Biochemist: What is the target, and where does the binder sit?

Structural biologist: It is an SMI1/KNR4 family protein from Pseudoalteromonas. The site spans helices and loops, mixing hydrophobic patches with many acidic residues, and a 66-residue minibinder lays two helices against it. All structures and outcomes here are computed, and none is backed by experiment.

Biochemist: The target sequence is: MLTKRNDSYELNNSSIFELESFCRVKLPHSFIEFFRNNNGVAFEGLTYDIDNEERLIERTLLITNDSNLSDDIMQYEIKVVLAQIEERLTDNEDLVGAELLPFAHVFGGDFLCLNFKDSNIEPSVVLWDHNESDELSPAFVLVSDSFEAFVERL

The starting binder is: PEMAEFFDKLGKRLEKRVEMLKNGEKLDDLQKRLAPLIIILHDQWGKTWPPEYAQTVKEYKKYSSQ

What happens with the binder mutations F6Y, L37I and Q44K?

Structural biologist: Phe6, in helix 1, touches target Val80 and Gln84. In helix 2, Leu37 nestles among target Phe22, Lys79, Leu82 and Ala83, while Gln44 hydrogen-bonds to target Lys79 and the backbone of Thr64 and Asp66. The step is computed to be unfavorable. No reliable pose emerges, leaving the cause open.

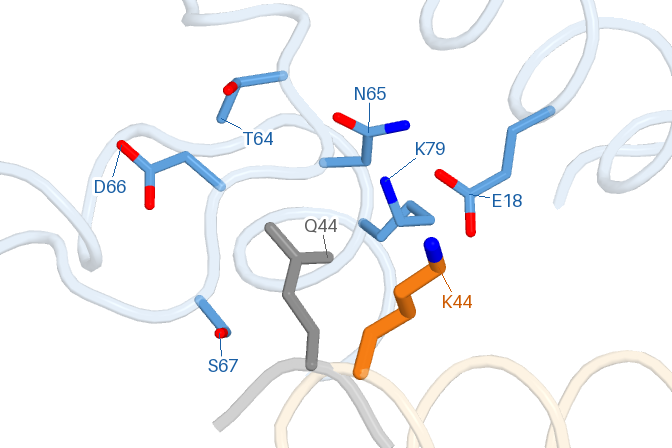
Q44K near target Thr64, Asp66 and Lys79, with the old side chain gray, the new one orange and target residues blue. Each close-up shows one of several predicted models, with close polar atoms joined by dashes; only those that persist from model to model count as bonds in the text.

Biochemist: What about D29R, P36V, L37E and Q44H?

Structural biologist: Besides Leu37 and Gln44, this replaces Asp29, near the like-charged target Asp94, and Pro36, which grazes target Phe22. It is predicted to be severely damaging. The binder cannot be placed reliably; putting a charge into Leu37's largely hydrophobic seat may contribute.

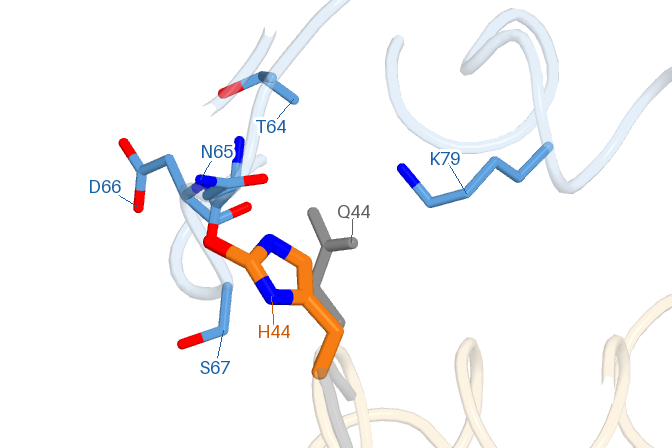
Q44H beside target Thr64, Asp66 and Lys79.

Biochemist: And D29S with Q44W?

Structural biologist: Asp29 lies against target Asp94, and Gln44 against the target's Thr64 loop. The pair is predicted to diminish binding. There is no dependable pose, but tryptophan may be too bulky to reproduce glutamine's hydrogen bonds.

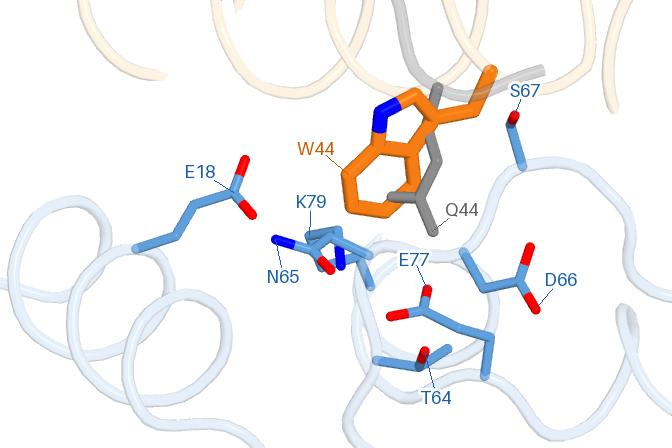
Q44W with target Thr64, Asp66, Glu77 and Lys79.

Biochemist: What does Q44K do alone?

Structural biologist: It replaces the amide bonded to that loop and target Lys79, and is computed to be unfavorable. The geometry is uncertain. In this parent, lysine may give up those bonds without finding a compensating partner.

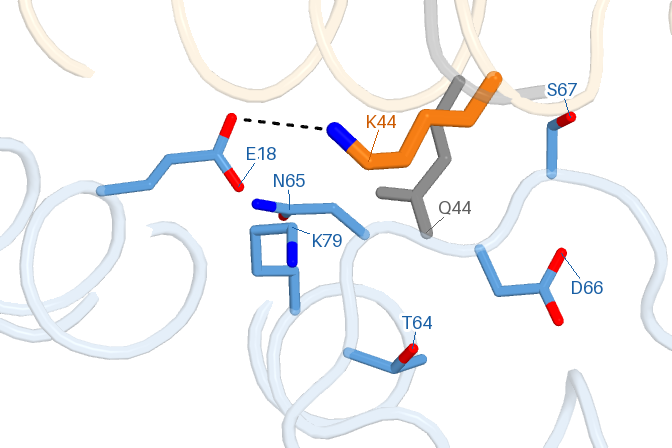
Q44K beside target Asn65, Ser67 and Lys79.

Biochemist: How about F6V, L37M, L41G and Q44G?

Structural biologist: Leu41 rests on target Lys79 and Val80, between the seats of binder Leu37 and Gln44, and Phe6 shares Val80. The step is predicted to diminish binding sharply, with no trustworthy pose. Two glycines probably strip away packing and loosen helix 2.

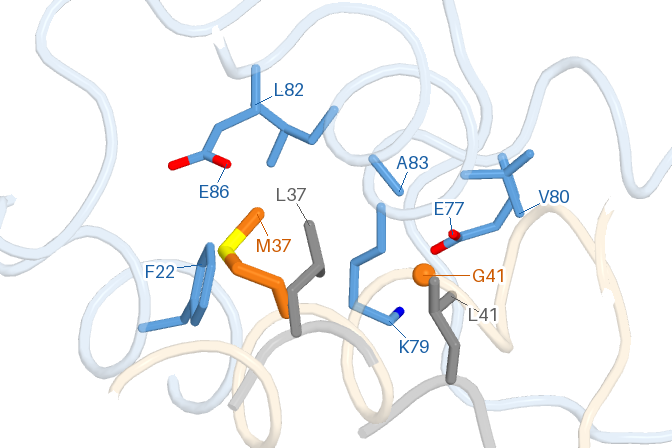
L37M and L41G laid onto the parent's pose, near target Phe22, Lys79 and Val80.

Biochemist: What about W45Y?

Structural biologist: Trp45 hydrogen-bonds to the target's Asp66 backbone and touches its Ser67, Leu69, Met74, Glu77 and Val80. The mutation is predicted to boost binding greatly, giving a new parent. Tyr45 loses the Asp66 and Val80 contacts, keeps the rest and hydrogen-bonds to Glu77. Its hydroxyl likely suits that carboxylate while the ring preserves packing.

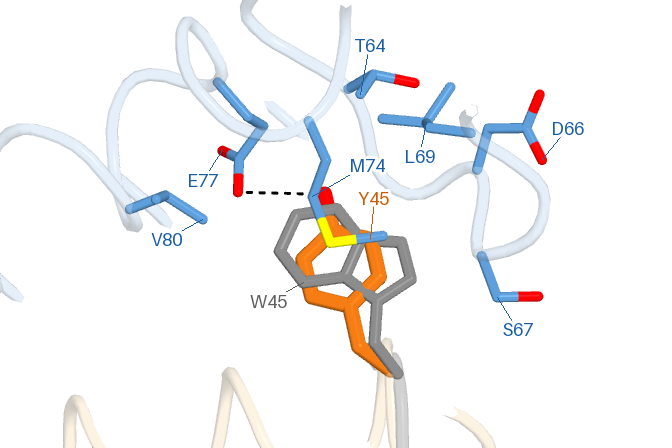
W45Y among target Ser67, Leu69, Met74 and Glu77.

Biochemist: And F6Y with F7I?

Structural biologist: Phe6 now contacts target Val80, Ala83 and Gln84, and Phe7 leans on target Met74. The pair is computed to be highly unfavorable. Without a reliable pose, I cannot separate the added hydroxyl's effect from the lost ring's.

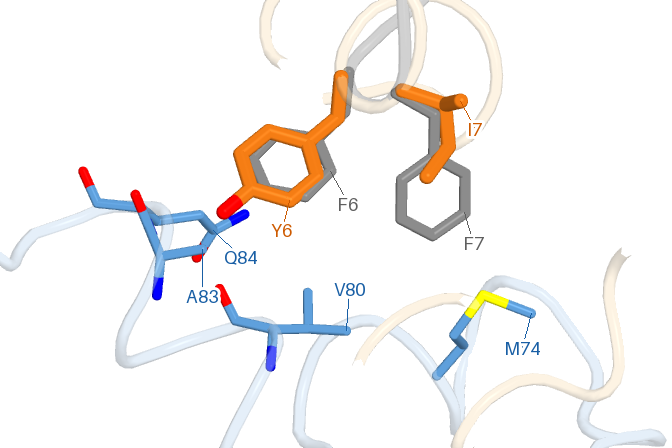
F6Y and F7I laid onto the parent's pose, near target Met74, Val80 and Gln84.

Biochemist: What comes of P1S and R17Y?

Structural biologist: Pro1 only brushes target Asp71, and Arg17 has no stable target partner. The step is predicted to be advantageous, and both mutations carry forward. Ser1 hydrogen-bonds to Asp71, and binder Leu30 gains contact with target Leu136. Either may help, though Tyr17, still without a steady contact, could act indirectly.

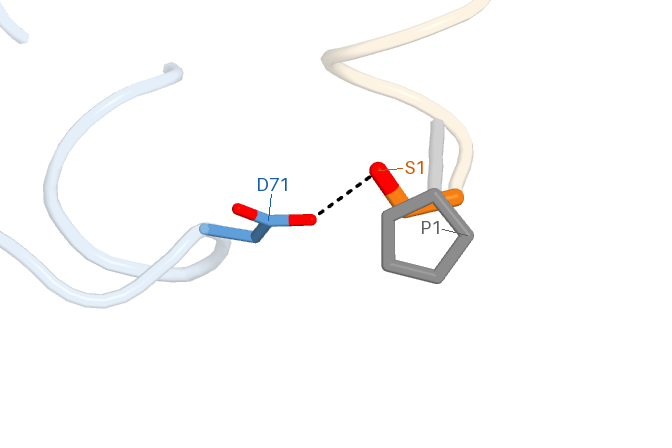
P1S beside target Asp71.

Biochemist: How do R33H, L41A and Y45F fare?

Structural biologist: Arg33 forms a salt bridge with target Glu86, Leu41 covers target Lys79 and Val80, and Tyr45 bonds to target Glu77. The combination is predicted to be very damaging. No pose is dependable, but phenylalanine lacks the bonding hydroxyl, and alanine probably leaves a gap.

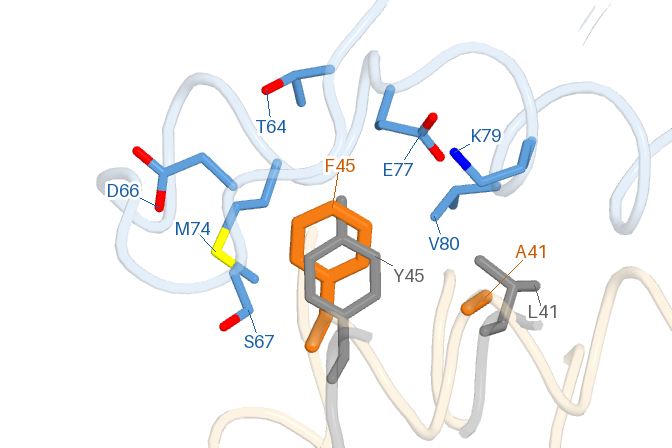
Y45F and L41A near target Glu77, Lys79 and Val80.

Biochemist: And S1K with R33H?

Structural biologist: Ser1 bonds to target Asp71, while Arg33 meets target Glu86 and Leu95. The pair is predicted to be tolerated, with little change, so the parent stays. Lys1 hardly reaches Asp71, but His33 hydrogen-bonds to Glu86 and touches target Leu95 and Gly97. That suggests the previous loss owes more to L41A, Y45F or both.

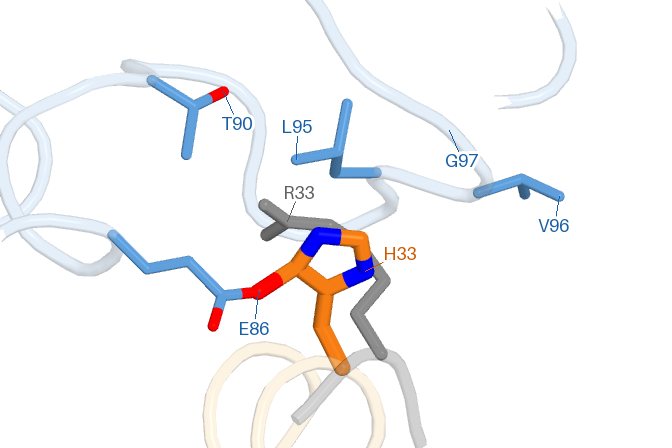
R33H with target Glu86, Leu95 and Gly97.

Biochemist: What about F6L, L30K and Q44N?

Structural biologist: Phe6 touches target Ala83 and Gln84, Leu30 touches target Glu93 and Leu136, and Gln44 bonds to the target's Thr64 loop and Lys79. This is computed to be strongly unfavorable. Leu6 keeps only Gln84, and Asn44 seems too short to hold the loop. Lys30 gains salt bridges to target Glu87 and Glu135, apparently without making up the loss.

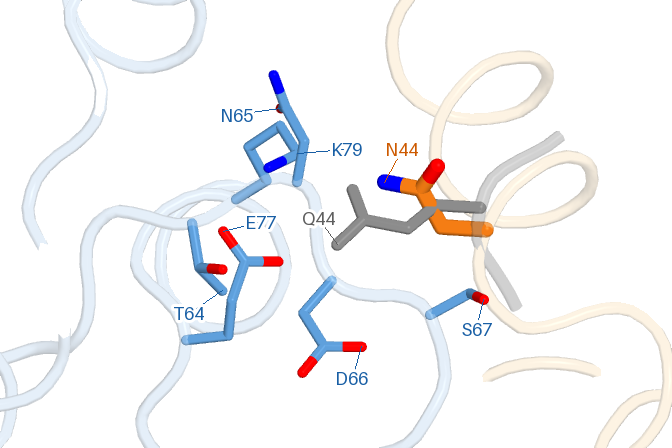
Q44N near target Thr64, Ser67 and Lys79.

Biochemist: What happens with D28T, L34R and Q44K?

Structural biologist: Asp28 has no steady contact, Leu34 rests on target Glu86, and Gln44 holds that same loop. The step is predicted to boost binding and becomes the parent. Thr28 stays free, and Arg34 still touches Glu86. Lys44 bonds to the target's Thr64 backbone and forms a salt bridge with its Glu77, while binder Asp29 no longer crowds target Asp94. Since Q44K alone is unfavorable in the starting design, its effect may depend on Tyr45, or the accompanying mutations may supply the gain.

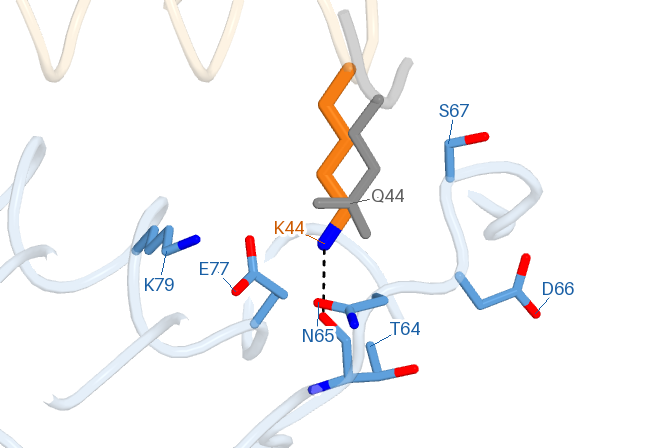
Q44K with target Thr64, Glu77 and Lys79.

Biochemist: And F6W with F7Y?

Structural biologist: Phe6 now sits against target Ala83, Gln84 and Glu87, and Phe7 against target Met74. Enlarging both is predicted to be severely damaging. No convincing pose results; perhaps this face of helix 1 lacks room.

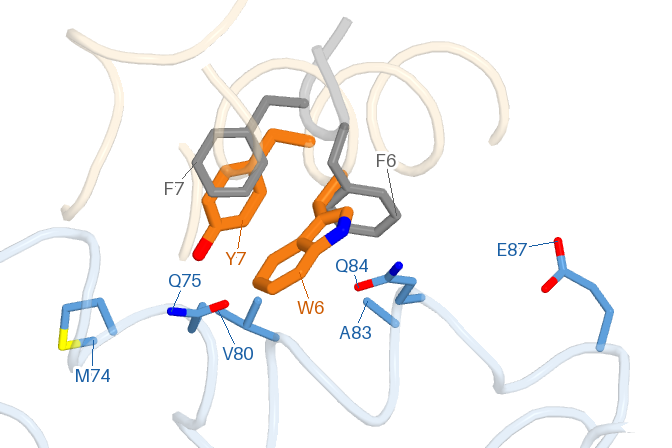
F6W and F7Y near target Met74, Ala83 and Gln84.

Biochemist: How about F6I, R13H, D29E and R33Q?

Structural biologist: Phe6 has those same contacts, Arg13 forms a salt bridge with target Glu87, Asp29 lacks a steady partner, and Arg33 now merely skims target Glu93. The step is computed to be favorable, and all four mutations are kept. Ile6 touches target Gln84, and His13 loses the bridge, but binder Tyr17 now bonds to Glu87. Glu29 pairs backbone to backbone with Glu93, while Gln33 hydrogen-bonds to target Glu86 and the Gly97 backbone. A better fit to this target loop may explain the gain, though no mutation is isolated.

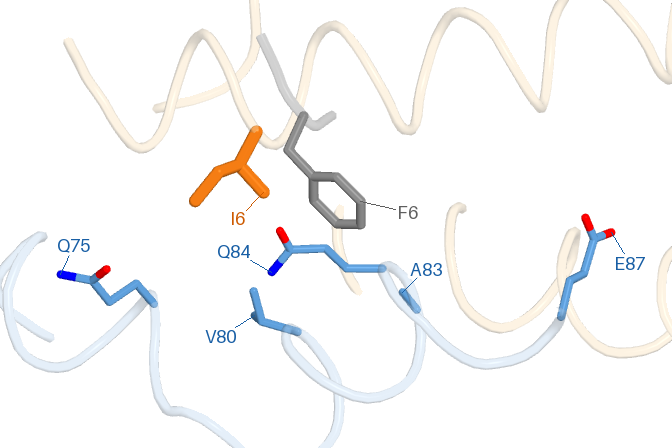
F6I near target Ala83, Gln84 and Glu87.

Biochemist: What do E2L, T28H, E29K and R34N do?

Structural biologist: Glu2 grazes target Gln75, Thr28 and Glu29 line the target's Glu93 loop, and Arg34 now engages target Glu87 and the Ala83 backbone. The set is predicted to diminish binding. Leu2 settles on Gln75 and His28 bonds to the Glu93 backbone, but Lys29 loses target Val96 and Asn34 only touches target Glu86. Losing arginine's salt bridge and hydrogen bond plausibly outweighs the additions.

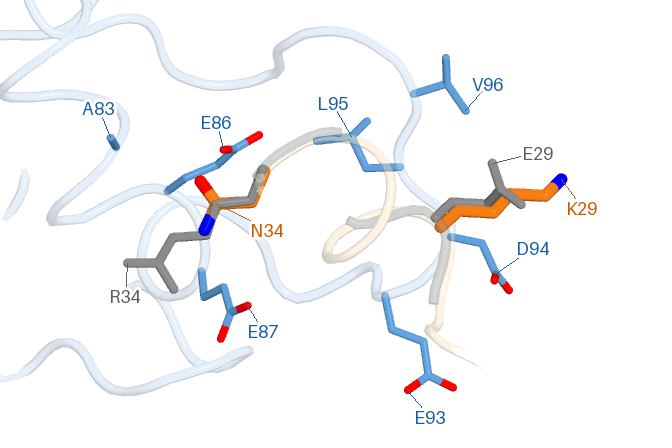
E29K and R34N with target Ala83, Glu87, Glu93 and Val96.

Biochemist: And Y17T, L37P and Y45H?

Structural biologist: The tyrosines bond to target Glu87 and Glu77 respectively, and Leu37 fills the patch by target Phe22. This step is computed to be very unfavorable, with no reliable placement. Proline probably distorts helix 2, and the shorter replacements for tyrosine may miss their glutamates.

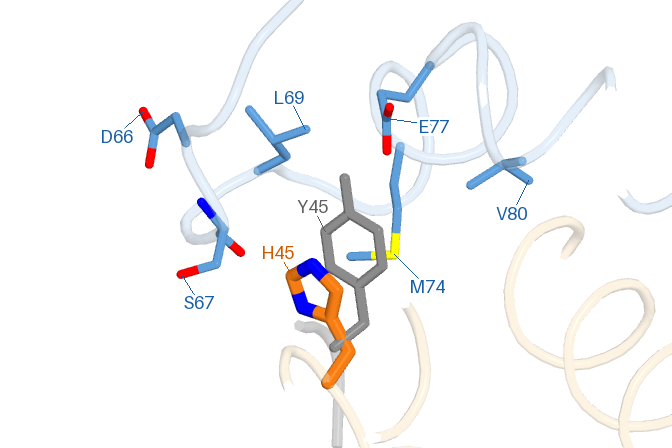
Y45H laid onto the parent's pose, near target Leu69, Met74 and Glu77.

Biochemist: What about L30M, Q33R and R34F?

Structural biologist: Leu30 touches target Thr90 and Glu93, Gln33 bonds to target Glu86 and Gly97, and Arg34 to target Ala83 and Glu87. The trio is predicted to be damaging. Met30 reaches target Glu87 and Leu136, and Arg33 forms a salt bridge with Glu86, but Phe34 only leans on Ala83. The bonds to Gly97 and Glu87 vanish, including binder Tyr17's, which may explain the decline.

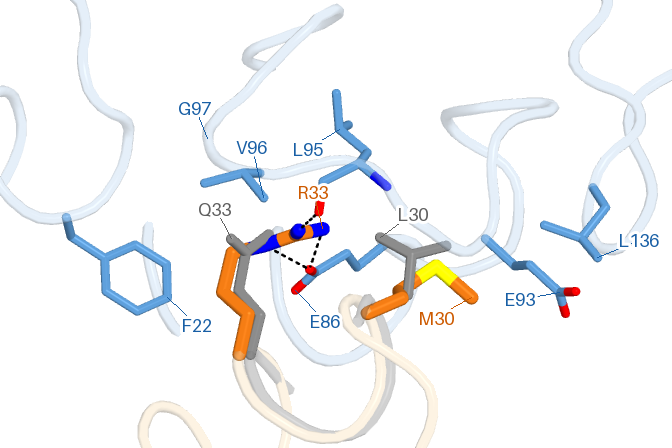
L30M and Q33R among target Glu86, Glu93, Gly97 and Leu136.

Biochemist: And F7L, L30F and Q33I?

Structural biologist: Phe7 covers target Met74, while Leu30 and Gln33 bond to the target backbone at Glu93 and Gly97. The step is predicted to diminish binding greatly. Leu7 loses steady contact, Phe30 lies against target Glu87, Thr90 and Leu136 without the backbone bond, and Ile33 scarcely meets the target. Both helices seem to lose anchors.

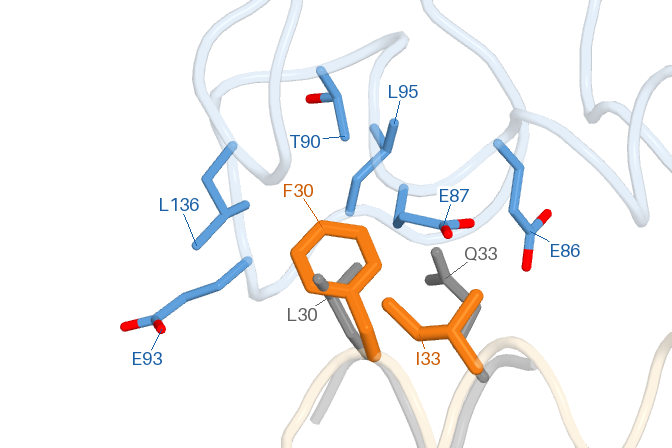
L30F and Q33I near target Glu86, Thr90 and Glu93, with the parent laid onto the new pose.

Biochemist: Which design ranks highest overall?

Structural biologist: The one carrying P1S, F6I, R13H, R17Y, D28T, D29E, R33Q, L34R, Q44K and W45Y. Together these are predicted to boost binding greatly over the start, with a confidently modelled interface.

Its sequence is: SEMAEIFDKLGKHLEKYVEMLKNGEKLTELQKQRAPLIIILHDKYGKTWPPEYAQTVKEYKKYSSQ

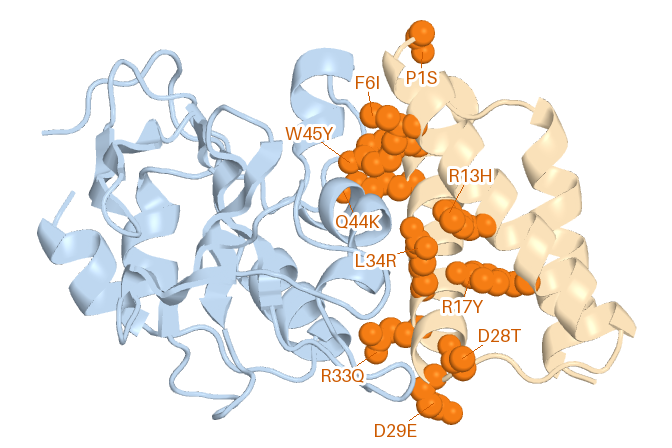
The final complex, with the target pale blue, the binder pale orange and side chains that differ from the start as orange spheres.

Biochemist: So what does this target want from a binder?

Structural biologist: The predictions favor a hydrophobic center, with binder Leu37 and Leu41 covering the patch around target Phe22, Lys79 and Val80. Binder Met3 and Phe7 cover target Met74, and binder Ile6 and Leu10 meet target Gln84.

Around that, they favor hydrogen-bond donors for the target's glutamates. Binder Tyr45 facing target Glu77 has the clearest support. Binder Tyr17 and Arg34 at target Glu87, and Gln33 at target Glu86, are supported only in combinations. Binder position 44 suits a long polar side chain, glutamine or, depending on context, lysine, while positions 29 and 30 pair their backbone with target Glu93.

They disfavor, mostly on evidence from grouped mutations, larger rings at binder positions 6 and 7, losing Phe7, charge or proline at 37, small residues at 41 and 44, nonpolar residues at 33 and 34, and removing the hydroxyl at 45.